Biochemist: The site on the GspB C-terminal domain, from a bacterial type II secretion system, mixes exposed strand backbone with greasy and charged side chains. How does a nanobody satisfy all three?

The target is: MRFSDLPVEVQVEIPKLQITVHAYSPVPKERLVGINDLLLREGGSVSPDLKLEQITPDGMVMTYKGYRFRRGVR

The starting nanobody is: QVQLVETGGGLVQAGGSLRLSCAASGNINAYDLMGWFRQAPGKQRELVAAISRDDSTNYADSVKGRFTISRDNTKGSVYLQMNSLKPEDTAVYYCAALTELSPNMLRIYWGRGTQVTVSS

A model of the two together, with the target as the first chain:
Amino acid sequence: MRFSDLPVEVQVEIPKLQITVHAYSPVPKERLVGINDLLLREGGSVSPDLKLEQITPDGMVMTYKGYRFRRGVR
Amino acid sequence: QVQLVETGGGLVQAGGSLRLSCAASGNINAYDLMGWFRQAPGKQRELVAAISRDDSTNYADSVKGRFTISRDNTKGSVYLQMNSLKPEDTAVYYCAALTELSPNMLRIYWGRGTQVTVSS
Repeated sequence: MRFSDLPVEVQVEIPKLQITVHAYSPVPKERLVGINDLLLREGGSVSPDLKLEQITPDGMVMTYKGYRFRRGVR
Repeated sequence: QVQLVETGGGLVQAGGSLRLSCAASGNINAYDLMGWFRQAPGKQRELVAAISRDDSTNYADSVKGRFTISRDNTKGSVYLQMNSLKPEDTAVYYCAALTELSPNMLRIYWGRGTQVTVSS
């Protein structure tokens, strides 16, 4: 499910994220995403309700309050 | 606060070499990682090379064998030796210092960047 497929009321709750770094690797420990002034590995949290679940070759999978969605790097 | 100052950028012909330097405020052993990122126009900023507190290094596949990261704890400096440069290496190069906040989250401190342009 892409971010744009989420209910509109959910979309407006998720803060605007500035993706500064996106690095994918077949080796999970080498995967990184930079969001604002944070660098996250899979399982890291952007905020208490917003987690980076998986880093993919073209983006990432995040979870917010039980919603699981895909997002690109833009 | 953390201050990172990059020098050594410039214009160079393909096949040439440059050495980037990054002067960090304070004791560079206070950071878990130091490294270099680069950003070409219209692209995301990507990791180029990193060096950990124990001198372990990590390189992007695109620069392995051509670039070497090193540090001098006495001067508080991190270096990037760039050899066999290609036009594809053209980017703004940023020094970065990283501190671990939790196992899956690091704080990044960015330098201002230095332009590297590789002409064909």

Structural biologist: Its CDR3 hydrogen bonds along target residues D37 to E42, while framework residues F37 and W110 rest on target V21. Numbering is sequential along each chain, not by an antibody scheme. All structures and binding changes here are computed, not measured.

Biochemist: In CDR3, the binder's M105 packs against target L38 and L40. Is M105D good or bad for binding?

Structural biologist: Very bad, by prediction. No reliable pose emerges, probably because a carboxylate is costly to bury beside two leucines.

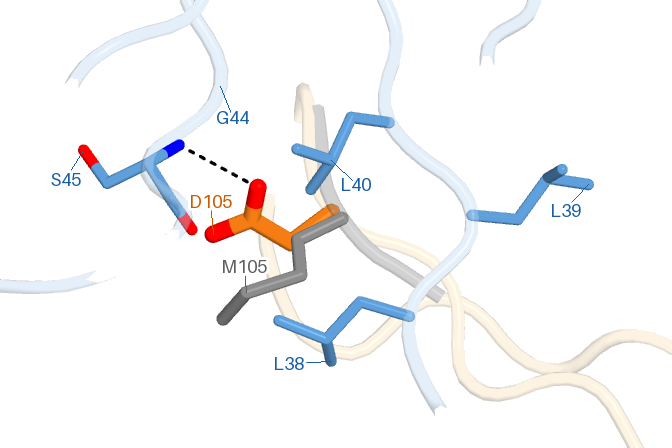
M105D near target L38, L39 and L40, with the old side chain gray, the new one orange and target residues blue. The close-ups each come from a single predicted structure, whose polar contacts are dashed; a bond that most other predictions lack is treated as absent in the text.

Biochemist: The binder's L98, also in CDR3, grazes target L39. Does L98F make a stronger binder, a weaker one, or no change?

Structural biologist: A weaker one, as modelled, with no dependable pose. The ring may crowd the loop's base, though so light a contact explains little.

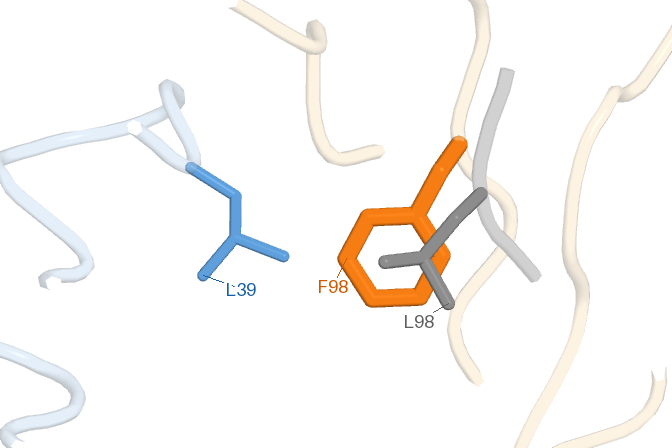
L98F beside target L39.

Biochemist: Back to the methionine lying on target L38 and L40. Would M105Y hurt the binder's grip?

Structural biologist: Yes, the predicted grip is far weaker, and the placement becomes uncertain. A rigid ring may not fit where methionine can bend.

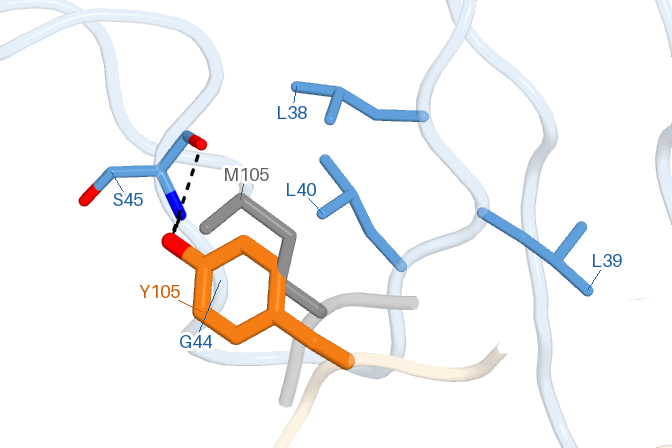
M105Y near target L38, L39 and L40.

Biochemist: The binder's L106 shares a backbone hydrogen bond with target L39. Does L106V weaken the interaction?

Structural biologist: Yes, sharply in the prediction, leaving no trustworthy pose. Valine has the same backbone, so its shorter, branched side chain is presumably a poor fit.

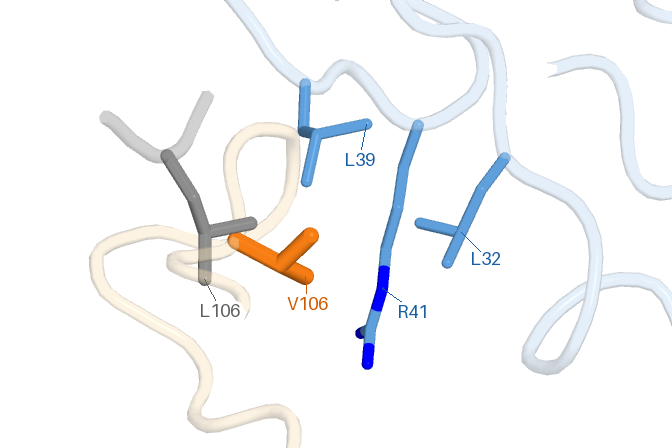
L106V near target L32, L39 and R41.

Biochemist: At that same backbone-bonded leucine, is L106W worse than the parent?

Structural biologist: No, it is predicted to be better, and becomes the parent. Tryptophan keeps the bond and packs on target L39 and R41. That broad cover seems to outweigh losing binder G42's hydrogen bond to target R74, P103's to R41, and N104's packing on G43.

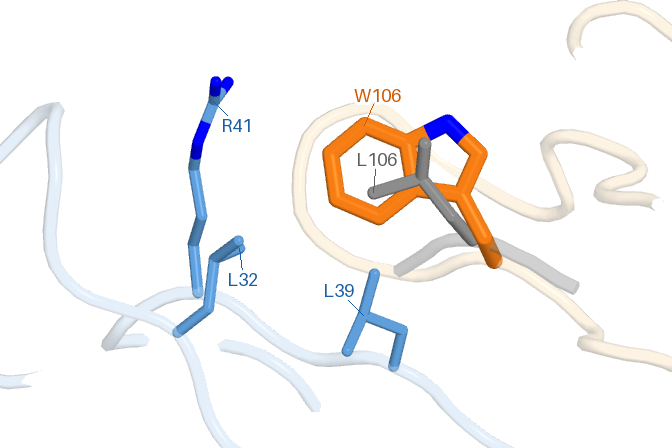
L106W near target L32, L39 and R41.

Biochemist: Next door is M105, with its packing on target L38 and L40. Would you call M105A affinity-enhancing, reducing or neutral?

Structural biologist: Enhancing, in the model, so it is carried forward. Alanine only brushes target L39, L40 and S45. Perhaps a small residue lets the backbones settle together, which would fit tyrosine's failure, while aspartate brings an unwelcome charge.

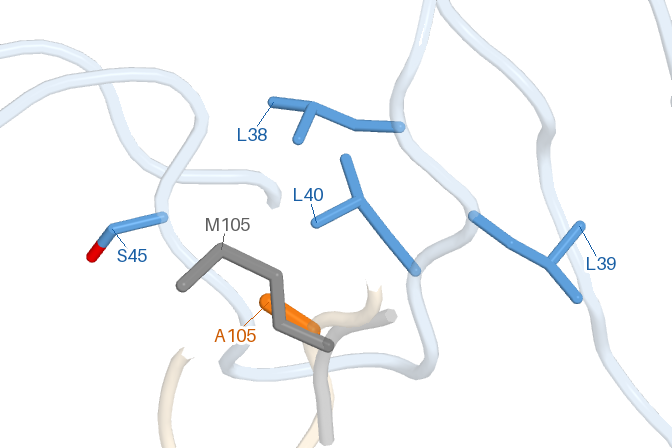
M105A near target L38, L39, L40 and S45.

Biochemist: Binder N104 hydrogen bonds to the backbone of target R41 and E42, W106 bonds to L39 and lies on R41, and R107 forms a salt bridge with D37. Are N104D, W106I and R107K together good or bad?

Structural biologist: The prediction is very bad, with no convincing pose. Losing an amide donor, a broad ring or arginine's forked tip could each matter, but this trial cannot separate them.

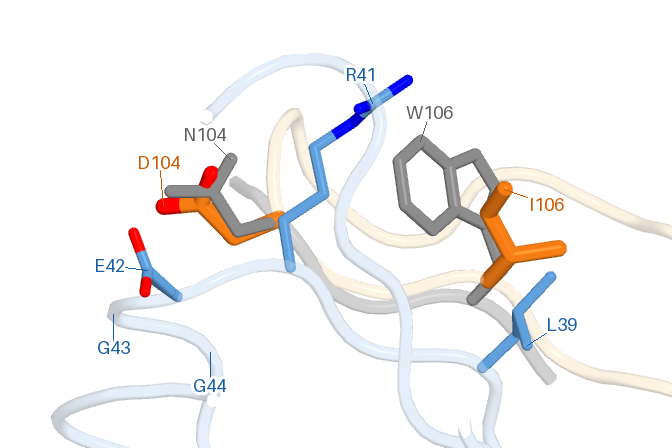
N104D and W106I near target L39, R41 and E42.

Biochemist: Binder I108 bonds to target D37 through the backbone and packs on D37 and L38. Is I108W stronger, weaker or unchanged?

Structural biologist: Much weaker, as computed. The backbone bond survives, but the packing goes. R107 gains contact with target L38 yet loses its salt bridge, and F37 and W110 leave target V21. The bulky ring probably shifts the whole binder.

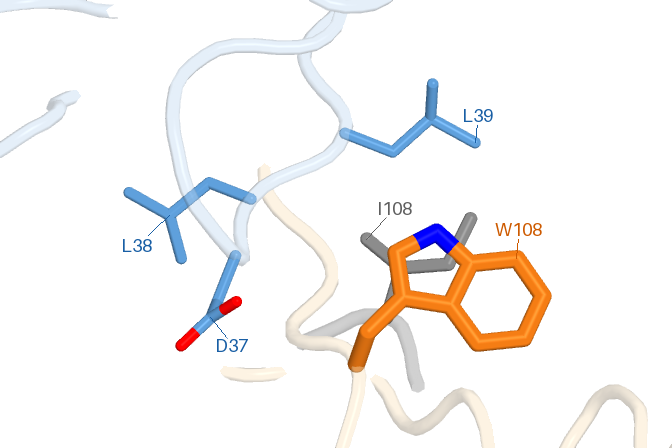
I108W near target D37, L38 and L39.

Biochemist: The binder's D54 in CDR2, and T99 and S102 in CDR3, have no steady contact with the target. Would D54E, T99N and S102T together hurt the grip?

Structural biologist: No, they are expected to improve it, and all three join the parent. The new residues make no steady contact either, though framework Q44 now packs on target V21. The effect may be indirect, and no single substitution can take the credit.

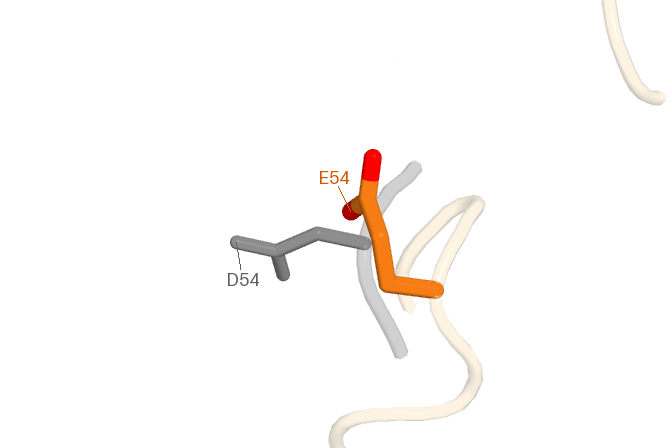
D54E, with no target residue close enough to draw.

Biochemist: Binder W106 packs on target L39, R107 pairs with D37, and I108 packs on D37 and L38. Does combining W106Y, R107T and I108L weaken the interaction?

Structural biologist: Yes, greatly, in the model. Both backbone bonds persist and leucine packs on target L38 and L39, but tyrosine loses the L39 packing, threonine cannot form the salt bridge, and Q44 leaves V21. No one substitution can be blamed, but backbone pairing alone seems insufficient.

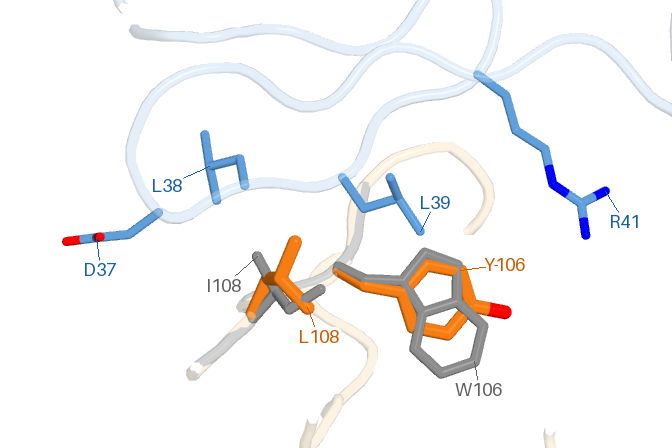
W106Y and I108L near target D37, L38, L39 and R41.

Biochemist: The binder's Y31 and M34 in CDR1, and E100 in CDR3, make no lasting contact. Is the variant with Y31F, M34L and E100T worse than the parent?

Structural biologist: No, their predicted binding is comparable, and the parent stays. The replacements also stay off the target. Q44 loses its packing on target V21, so that contact may count for little.

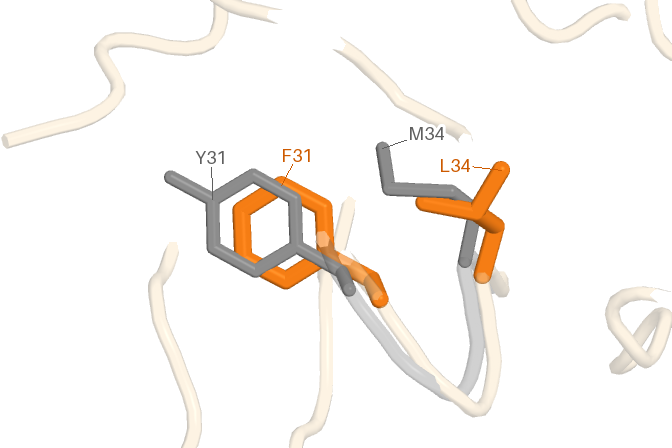
Y31F and M34L, with no target residue near enough to show.

Biochemist: Binder N58, in CDR2, has no regular partner on the target. How would you categorise N58D?

Structural biologist: As affinity-neutral in the prediction, so it is not kept. The added charge finds no partner either.

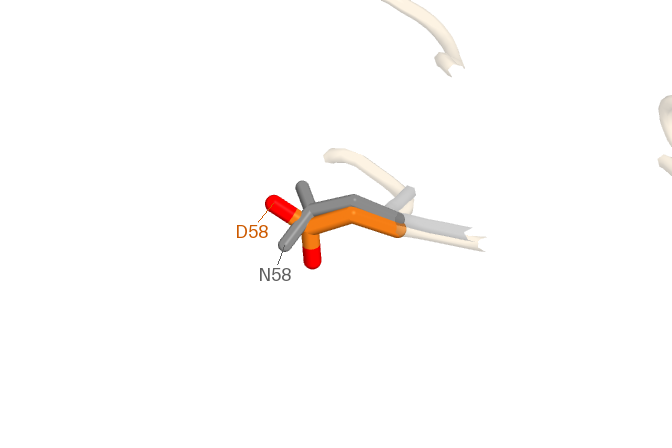
N58D, with no target residue in drawing range.

Biochemist: Binder A30, in CDR1, is also off the interface. Is A30Q good or bad?

Structural biologist: Neither, as modelled, and the parent stands. Even the longer glutamine makes no steady contact.

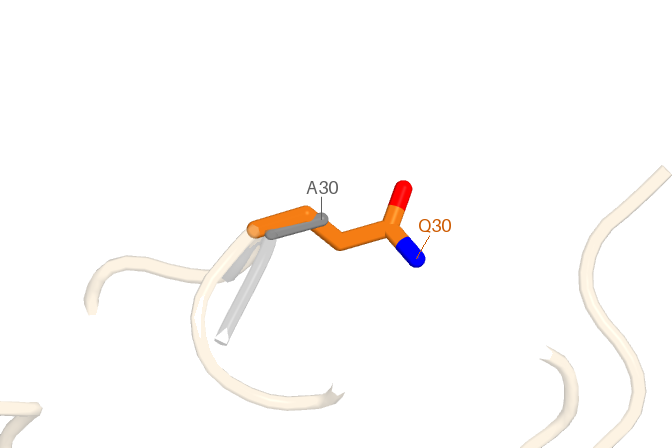
A30Q, with no target residue close enough to draw.

Biochemist: In CDR3, L98, L101 and P103 lightly touch target L39, L38 and R41, respectively. Is the combination of L98I, L101P and P103Y stronger, weaker or unchanged?

Structural biologist: Far weaker by prediction, with no reliable pose. Removing one proline and adding another could reshape the loop, though the individual effects are unknown.

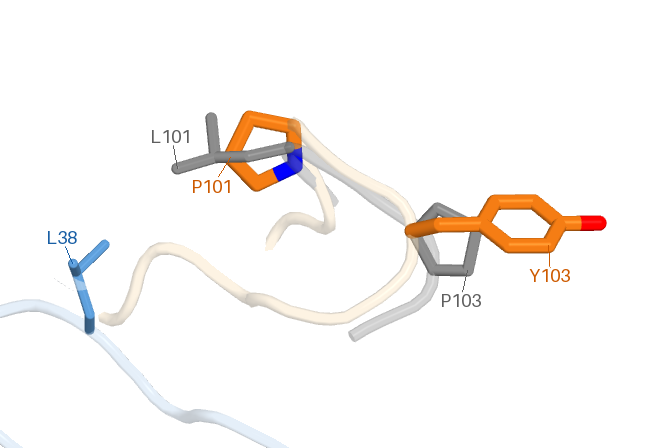
L101P and P103Y with target L38.

Biochemist: The parent's A105 just brushes target L39 and L40. Would A105Y hurt the grip?

Structural biologist: Yes, the computed loss is large, and no credible pose remains. Tyrosine fares badly here in both backgrounds, which suggests too little room for a ring.

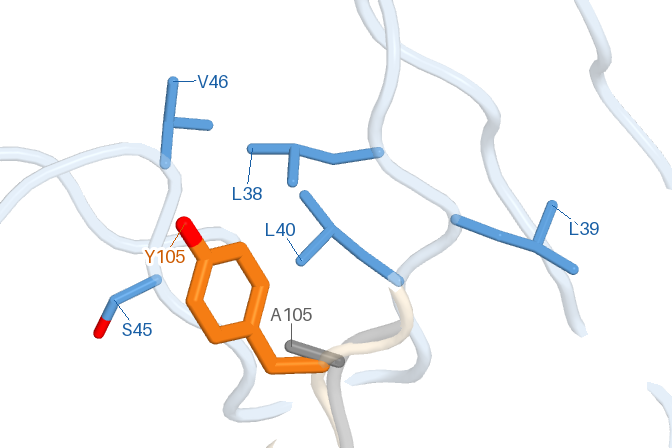
A105Y near target L38, L39, L40, S45 and V46.

Biochemist: Binder S56, in CDR2, makes no steady contact. Does S56D weaken the interaction?

Structural biologist: No, the modelled interaction is essentially unaffected, and the parent is retained. The aspartate stays clear of the target too.

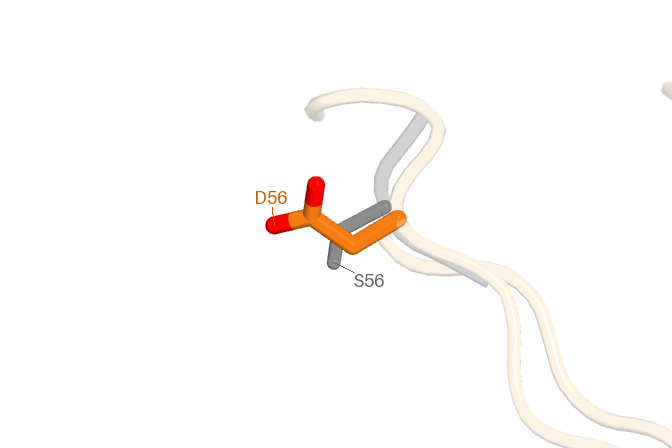
S56D, with no target residue near enough to show.

Biochemist: Binder R107 packs on target D37 and forms a salt bridge with it. Is R107N worse than the parent?

Structural biologist: Yes, it is predicted to be worse. Asparagine merely skims target D37 and L38. Short and neutral, it cannot make the salt bridge, which likely explains the loss.

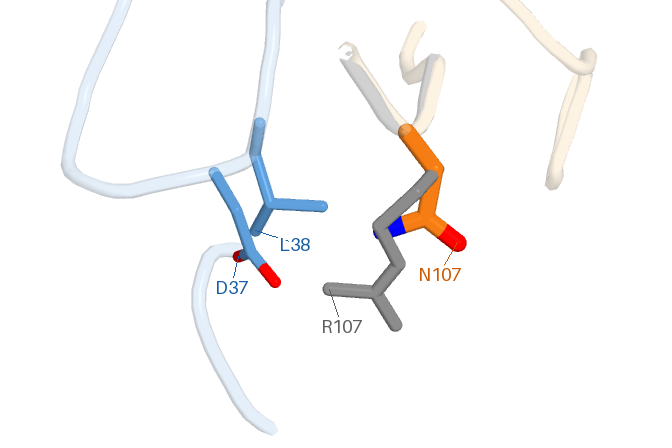
R107N near target D37 and L38.

Biochemist: Which design comes out best overall?

Structural biologist: The one carrying L106W, M105A, D54E, T99N and S102T. Its predicted binding is far better than the start's, with moderate confidence in the interface.

Its sequence is: QVQLVETGGGLVQAGGSLRLSCAASGNINAYDLMGWFRQAPGKQRELVAAISREDSTNYADSVKGRFTISRDNTKGSVYLQMNSLKPEDTAVYYCAALNELTPNAWRIYWGRGTQVTVSS

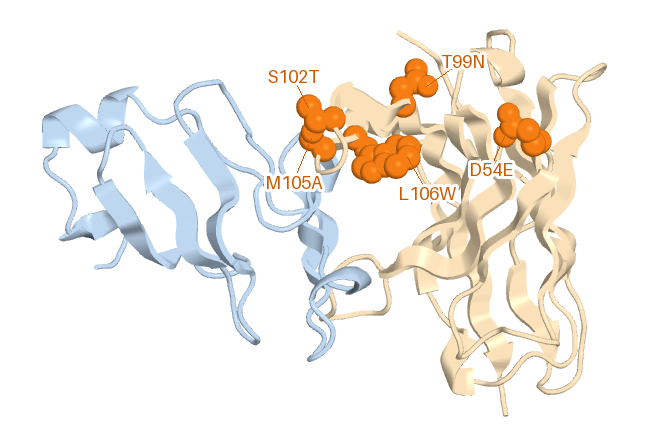
The final complex, with the target pale blue, the binder pale orange and side chains that differ from the start as orange spheres.

Biochemist: So what does this target want from a binder?

Structural biologist: The predictions favor a CDR3 whose residues 104, 106 and 108 pair through the backbone with target R41, L39 and D37. Along that stretch they favor a small alanine at 105, a broad tryptophan at 106 to cover target L39, arginine at 107 for target D37, and a moderately sized hydrophobe such as isoleucine at 108. Asparagine stays at 104, bonding to target E42's backbone, though it is never varied alone.

The framework supplies a second patch, untested by substitution: F37, Q44 and W110 rest on target V21, and R45 pairs with T20's backbone. The CDR1 and CDR2 positions tried appear tolerant. The predictions argue against aspartate or tyrosine at 105, valine at 106, losing the charge at 107, bulky rings at 98 or 108, and probably rearranging the loop's prolines.